# Mutating a helical minibinder against a ComF family protein

The target is a bacterial ComF family protein, or possibly one domain of it, and the binder is a 63-residue miniprotein with two helices. All structures and binding outcomes described here come from computation rather than experiment.

Target sequence: MDVNVKDIPGEWDLGYSLDWQTLSSIPIGHNAYGYMQYETTRPPIGEALFQLKYRSDYSQIPLIAAQMATTLAERFQNTSLVIPMPASRVRARQPVAEIAREYARIMGLPCIENLLVKTTPTAALKDMRTKEEREAALLNAFTCNNVLVEGTHNVLIIDDLYDTGASLEAATRVLRSYPRVGQIYVATVTRR

Starting binder: MSEEIEKKIEMYRKIQDLILEMIIELAEDDDPGLSKEDKRKIIRLLIRVHAAFQKEIKELKKQ

Folding the sequences together gives this model.
């Protein structure tokens, strides 16, 4: 697929997103029920992610992971292990975790999903009204488990979307407290 | 950009799509006739070839 790779800023050592989530969203008129209808244009990887998340097209998982591998392998050549960003909701399928597993399988790397786990449900974050309340909850949102063998391990975090980067920065700070974590890398499928 | 350059870019993208399909198939296949180390070597090569086509597409877009 064609991509438009960009650095994503944050407290991690390296961070990239493959492309935009959307390119345009243009109002085209009202439907029979009076709701505004939109025509949305997405880049190829944004469309693949949309089909995966909102159309349950799981055939997109290996395609997205292979595209991430071909695009980012050189940038992340020192990666020791891969983790998904922990899911905000319990679901039968976890697209981010499945992308992370497939990326790790393609690259011949371990995927250590129990390294970083969620402590505070994301629903509680939505109930918070101030930036300060949300930041405090994010400081406690993740737990880093002592599951790595001795040595120093460079960790790649995979997520679906870069927006503010707040959750990814919270995850990064938690991982930096673990002496067996070296460099921290971040990859997202899209950005907004 | 000329029509000839646009056709060349489209051809290179089709080749990249085939390379992605090959990577996916090799990563999923447990063929006993090809070792895990040989699969990794082939996948690494395919990744580099895909990146080389991406570089060529980028250069063509500058013309």
């Amino acid at each position: 697929m064609d991509v438009n790779v960009k650095d994503i800023p944050g407290e991690w050592d390296l961070g990239y997103s493959l492309d935009w989530q959307t390119l345009s969203s243009i109002p085209i008129g009202h439907n029979a029920y009076g709701y505004m209808q939109y025509e949305t244009t997405r880049p190829p990887i944004g469309e693949a992610l949309f089909q995966l998340k909102y159309r349950s097209d799981y055939s997109q998982i290996p395609l997205i992971a292979a595209q991430m591998a071909t695009t980012l392998a050189e940038r992340f050549q020192n990666t020791s292990l891969v983790i998904p960003m922990p899911a905000s909701r319990v679901r039968a399928r976890q697209p981010v975790a499945e992308i992370a597993r497939e990326y790790a399988r393609i690259m011949g790397l371990p995927c250590i999903e129990n390294l970083l786990v969620k402590t505070t449900p994301t629903a509680a974050l939505k109930d918070m009204r101030t930036k300060e309340e949300r930041e405090a909850a994010l400081l406690n949102a993740f737990t880093c488990n002592n599951v790595l063998v001795e040595g120093t391990h460079n960790v790649l975090i995979i997520d679906d979307l870069y927006d503010t980067g707040a959750s990814l920065e919270a995850a990064t700070r938690v991982l930096r407290s673990y002496p067996r974590v070296g460099q921290i890398y971040v990859a997202t499928v899209t950005r907004r | 950009m000329s029509e000839e350059i646009e056709k060349k870019i489209e051809m290179y993208r089709k080749i990249q799509d085939l390379i992605l399909e090959m990577i996916i198939e090799l990563a999923e296949d447990d063929d006993p006739g090809l070792s895990k180390e040989d699969k990794r070597k082939i996948i690494r090569l395919l990744i580099r070839v895909h990146a080389a086509f991406q570089k060529e597409i980028k250069e063509l877009k500058k013309q």

The site on the target comprises two helical stretches, Pro62 to Ala73 and Glu102 to Met107, plus loop residues Met1 and Asp2. The binder's first helix presents Arg13, Leu20, Ile23, Ile24, Ala27 and Glu28 to it, and the second presents Ile43, Ile47, His50 and Lys61. Each variant is built from and compared with the parent, the best design up to that point. All mutations are in the binder.

## L20H + A27V + E28T + R40L

For binding to the target, L20H + A27V + E28T + R40L is predicted to be very harmful. In the parent, Leu20 rests against target Ala66, Gln67 and Thr70, Ala27 meets target Ile106, and Glu28 forms a salt bridge with target Arg105. Arg40 only grazes the target. The variant cannot be placed reliably, so its contacts are unknown. Burying a polar histidine, crowding position 27 and losing the salt bridge are all plausible costs. The starting design remains the parent.

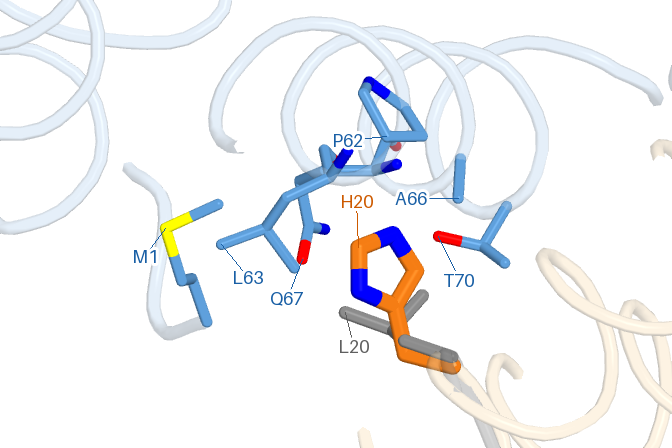
L20H overlaid on the parent's pose near target Ala66, Gln67 and Thr70, with the old side chain gray, the new one orange and target residues blue. In every panel, a dashed line is a polar contact in that particular model; the text counts only contacts that most of the models share.

## E21Y + E37A

E21Y + E37A renders the binder more potent in the prediction. Neither position, one in each helix, touches the target consistently before or after mutation, so contacts do not explain the gain. Removing two negative charges may act indirectly. Both mutations are carried forward.

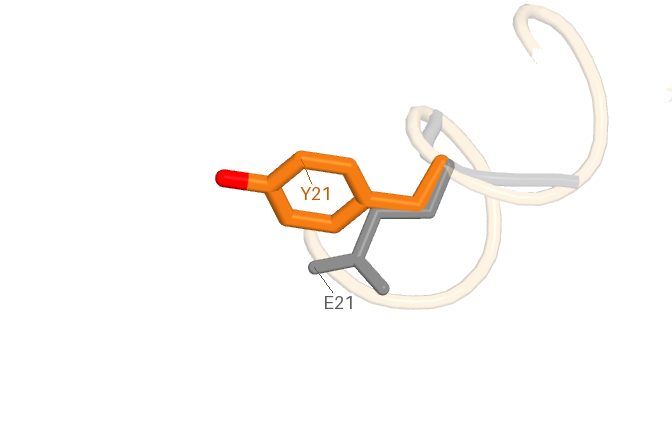
E21Y, with no target residue near enough to be drawn.

## A27D + H50Q

With A27D + H50Q in place, predicted binding is far weaker than for the parent. Parent Ala27 lies against target Ile106 and makes a backbone hydrogen bond to target Arg105, while His50 contacts target Thr70. No dependable binding mode emerges for the variant. A carboxylate beside isoleucine is probably costly to desolvate, although replacing the histidine ring may also contribute. The parent is retained.

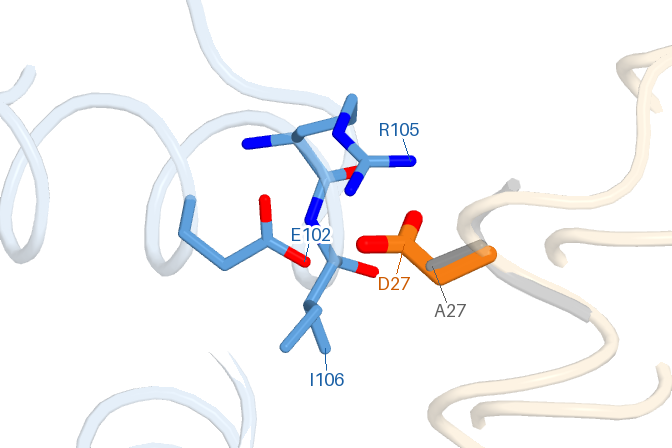
A27D overlaid on the parent's pose beside target Glu102, Arg105 and Ile106.

## D17N + I23V + D29E + Q54N

D17N + I23V + D29E + Q54N pushes computed binding sharply downward. The hydrogen bond from Asp17 to the backbone of target Met1 gives way to a glancing contact. Val23 still reaches target Ile106, Asn54 loses a marginal contact with target Asp2, and loop position 29 stays clear of the target. Elsewhere, Leu20 parts from target Thr70, and Lys61 loses its salt bridge to Asp2. These conservative changes appear to loosen the interface collectively, and none is kept.

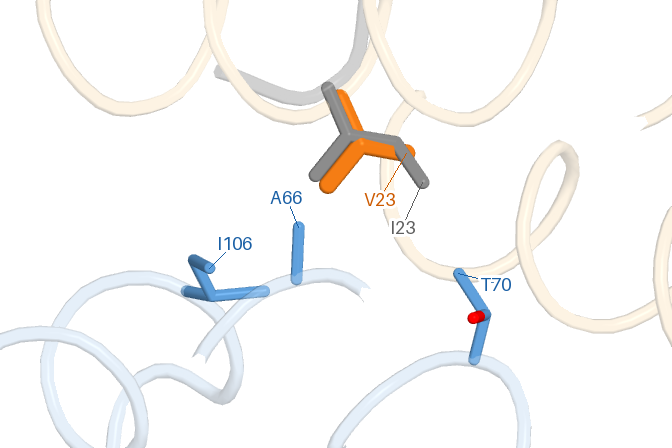
I23V with target Ala66, Thr70 and Ile106.

## R13Y + I23Q

The R13Y + I23Q mutant is classed as strongly affinity-reducing in the prediction. Parent Arg13 forms a salt bridge with target Asp2, and Ile23 makes a nonpolar contact with target Ile106. The variant's position on the target is uncertain. Tyrosine cannot supply the positive charge and glutamine is a poor partner for isoleucine, so either could be responsible. The parent stands.

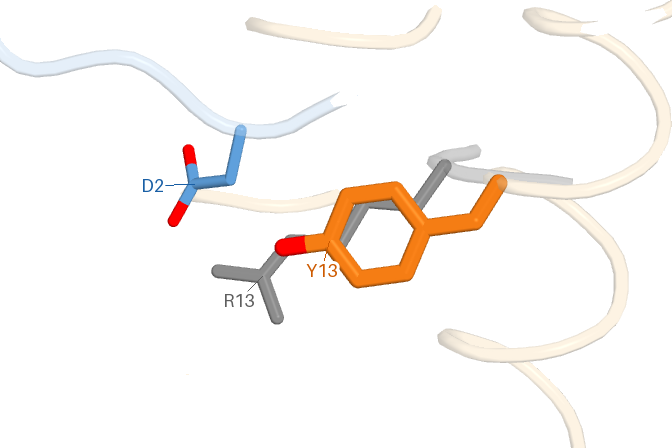
R13Y beside target Asp2.

## R13S + A27K + E28D + K61I

For binding to the target, R13S + A27K + E28D + K61I is computed to be severely detrimental, and the variant has no reliable placement. It removes Arg13 and Lys61, both salt-bridge partners of target Asp2. It also shortens the acid that pairs with target Arg105 and puts a long cation where Ala27 meets target Ile106. Any of these could disrupt the fit, and the set is discarded.

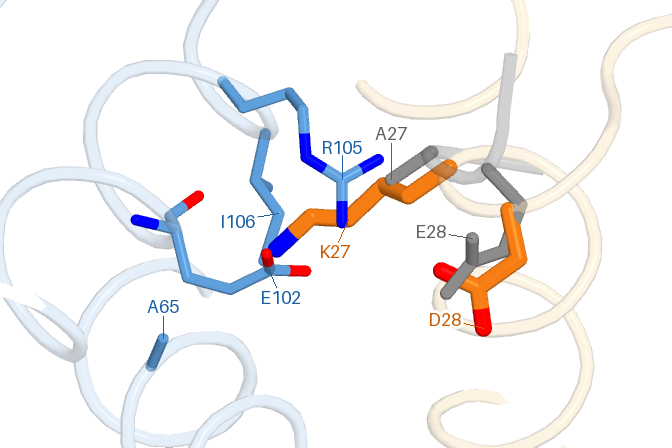
E28D and A27K overlaid on the parent's pose near target Glu102, Arg105 and Ile106.

## R13L + L20A + A27D + A51D

R13L + L20A + A27D + A51D renders the binder far less potent in the model, again without a credible pose. Leucine cannot replace the Arg13 salt bridge to target Asp2, and alanine offers much less surface than Leu20 to target Ala66, Gln67 and Thr70. Position 27 again receives a charge beside target Ile106, while Ala51 has no stable target contact to lose. Their separate effects are unresolved, and the parent is unchanged.

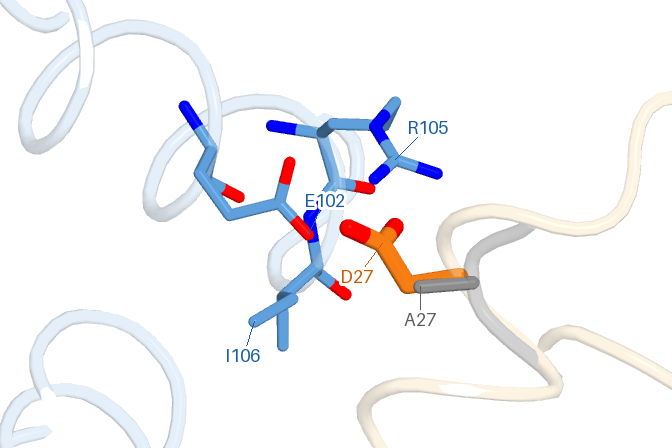
A27D overlaid on the parent's pose, with target Glu102, Arg105 and Ile106.

## L26I + E28R

With L26I + E28R in place, modelled binding is stronger than for the parent. Position 26 makes no lasting target contact with either side chain. Arg28 gives up the Glu28 salt bridge to target Arg105 and only brushes that residue, so the direct contacts do not account for the improvement. The charge reversal may relieve repulsion from target Glu102, which lies near Glu28 in the starting design. This variant becomes the parent.

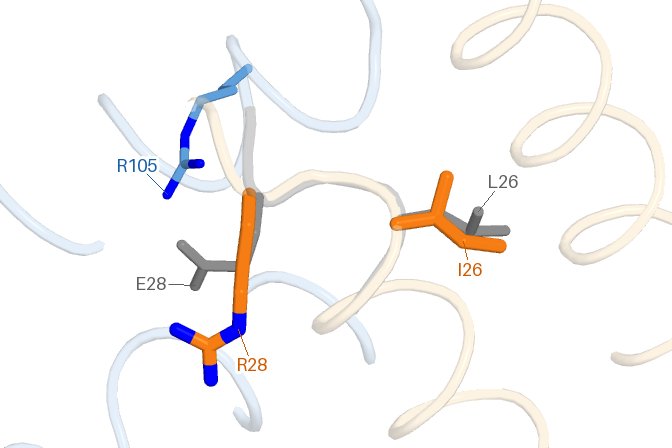
E28R and L26I, with target Arg105.

## D29E + I43Y

D29E + I43Y drives predicted binding steeply downward. In the current parent, loop residue Asp29 forms a salt bridge with target Arg105, which Glu29 does not maintain. Tyr43 keeps the contact that Ile43 makes with target Ile106, while target Ala66 exchanges binder Ile24 for Ile23 as its neighbor. The bulky ring may shift the helices on the target, but its effect is not separated from that of D29E. Neither mutation is kept.

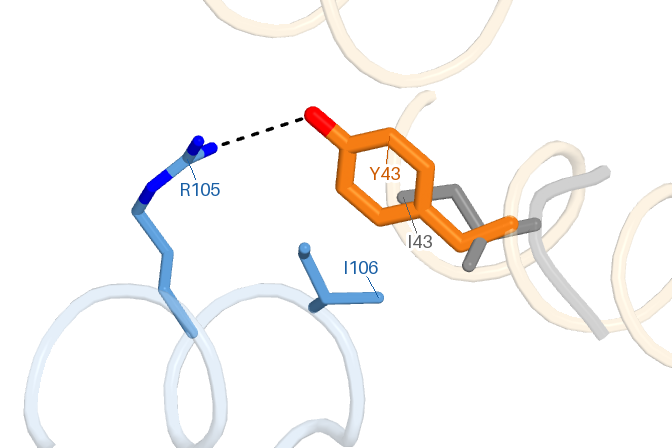
I43Y with target Arg105 and Ile106.

## D17L + E25D + D29S + G33N

The D17L + E25D + D29S + G33N mutant is predicted to be affinity-enhancing. Leu17 trades the hydrogen bond to target Met1 for a light touch on target Leu63. Ser29 abandons the salt bridge to target Arg105, which suggests that this bridge is dispensable, and positions 25 and 33 remain off the interface. Ala27 loses its backbone hydrogen bond to Arg105, but both Ala27 and Arg28 now lie against that residue, and Ile47 reaches target Ala73. Closer packing may outweigh the lost polar bonds. All four mutations pass into the new parent.

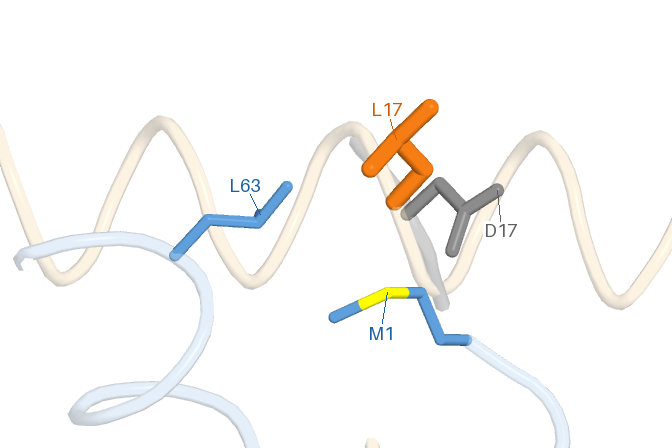
D17L with target Met1 and Leu63.

## I24L + I43F + Q54L + K61R

For binding to the target, I24L + I43F + Q54L + K61R is predicted to be harmful. Leu24 keeps target Pro62 and Ala66 but exchanges Leu63 for Glu102 and Ile106. Phe43 spreads beyond target Ile106 to Ala69, Thr70, Ala73 and Met107. Leu54 meets target Asp2, Arg61 preserves the salt bridge to it, and His50 gains hydrogen bonds to target Met1 and Gln67.

However, Leu20 loses target Thr70, Ile23 loses Ile106, and Arg13 no longer lies closely against Asp2. The added contacts may come at the expense of the original fit. The parent is retained.

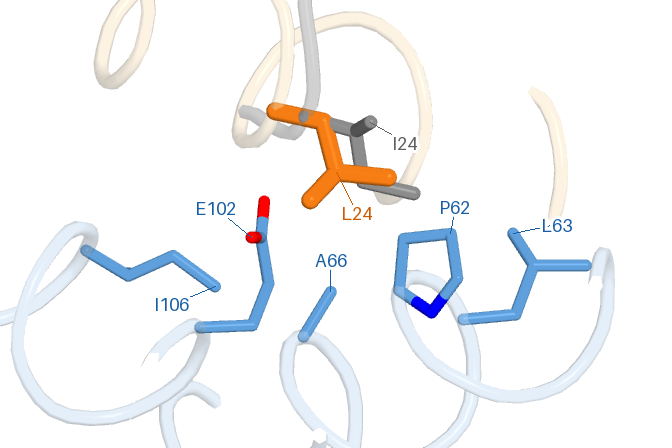
I24L with target Pro62, Leu63, Ala66, Glu102 and Ile106.

## L20Y + A27Q

L20Y + A27Q leaves the binder much less potent in the prediction, with no trustworthy placement. Parent Leu20 fits against target Ala66, Gln67 and Thr70, and Ala27 against target Arg105 and Ile106. Both replacements are larger and more polar, and they may prevent the first helix from seating. Neither is adopted.

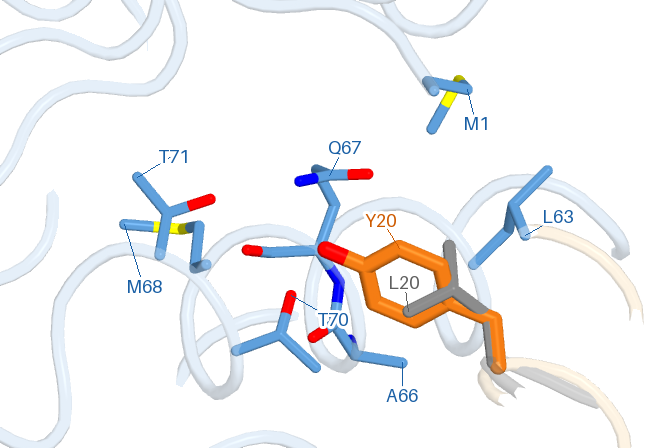
L20Y overlaid on the parent's pose among target residues including Ala66, Gln67 and Thr70.

## R13Q + I47S

With R13Q + I47S in place, computed binding is weaker than for the parent. Gln13 still touches target Asp2 but cannot form the salt bridge, and Ser47 keeps target Thr70 but falls short of Ala73. Leu20 and His50 also lose Thr70. Gln54 gains a hydrogen bond to Asp2, apparently too little to offset the lost charge and nonpolar surface. The parent stands.

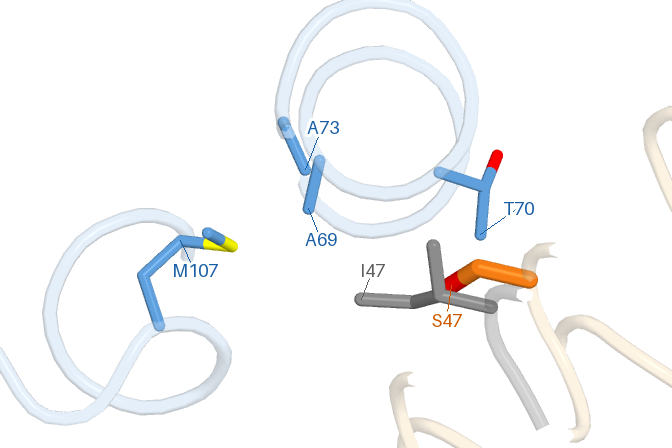
I47S with target Ala69, Thr70, Ala73 and Met107.

## A27Y + R28A

A27Y + R28A pushes modelled binding far downward. Parent Arg28 now lies against target Pro62 and Arg105 and forms a salt bridge with Glu102, whereas Ala28 has no sustained contact. Tyr27 hydrogen-bonds to Glu102 and keeps Ile106 but loses Arg105, and Ile47 separates from target Ala73. The new hydrogen bond seems a poor substitute for the arginine's contacts, and the ring may hold the helices away. The variant is dropped.

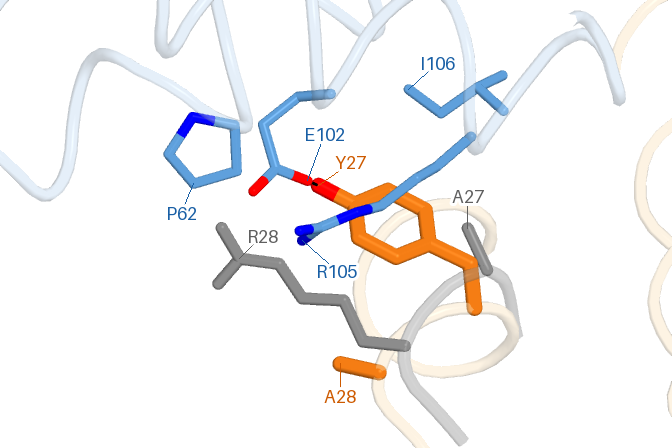
A27Y and R28A with target Pro62, Glu102, Arg105 and Ile106.

## I24M + R28K

The I24M + R28K mutant falls in the affinity-reducing class by prediction. Met24 retains target Pro62 and Leu63 but loses Ala66. Lys28 merely skims target Arg105, without the Glu102 salt bridge or Pro62 contact, which suggests that positive charge alone does not replace arginine. Ala27 reverts from packing to a backbone hydrogen bond with Arg105, and Lys61 loses its salt bridge to target Asp2. The parent is retained.

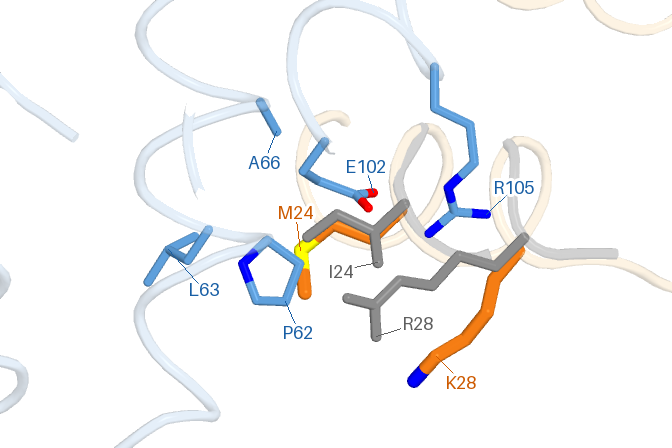
I24M and R28K with target Pro62, Leu63, Ala66, Glu102 and Arg105.

## The resulting design

The best design carries D17L + E21Y + E25D + L26I + E28R + D29S + G33N + E37A. It is predicted to bind far better than the starting design, with a confidently modelled interface.

Final binder: MSEEIEKKIEMYRKIQLLILYMIIDIARSDDPNLSKADKRKIIRLLIRVHAAFQKEIKELKKQ

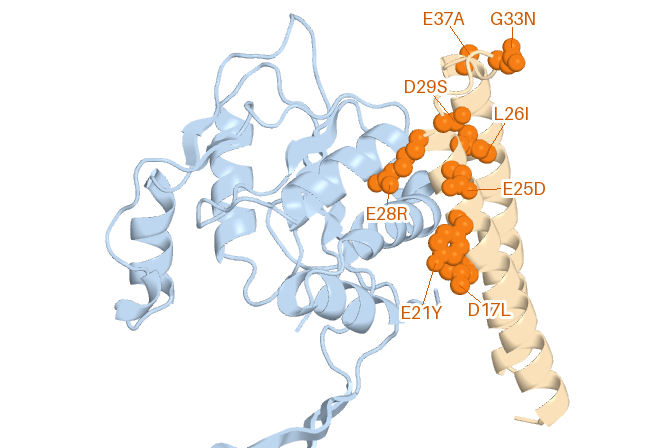
The final complex, with the target pale blue, the binder pale orange and side chains that differ from the start as orange spheres.

## What the target wants from a binder

Because every variant combines mutations, preferences at single positions are inferences. The predictions favor a medium-sized aliphatic core: Leu20 and Ile24 over the target surface around Ala66, Ile23 and Ile43 against target Ile106, and Ile47 beside His50 at target Thr70. Position 27 appears to need a small side chain, since every variant replacing alanine fares much worse.

At the edges, the predictions favor positive charges facing the target's acids, with Arg13 and Lys61 at Asp2 and Arg28 at Glu102. Salt bridges to target Arg105 appear expendable. The models argue against polar residues in the core, aromatic bulk at positions 20, 27 and 43, and extra contacts that displace the existing packing.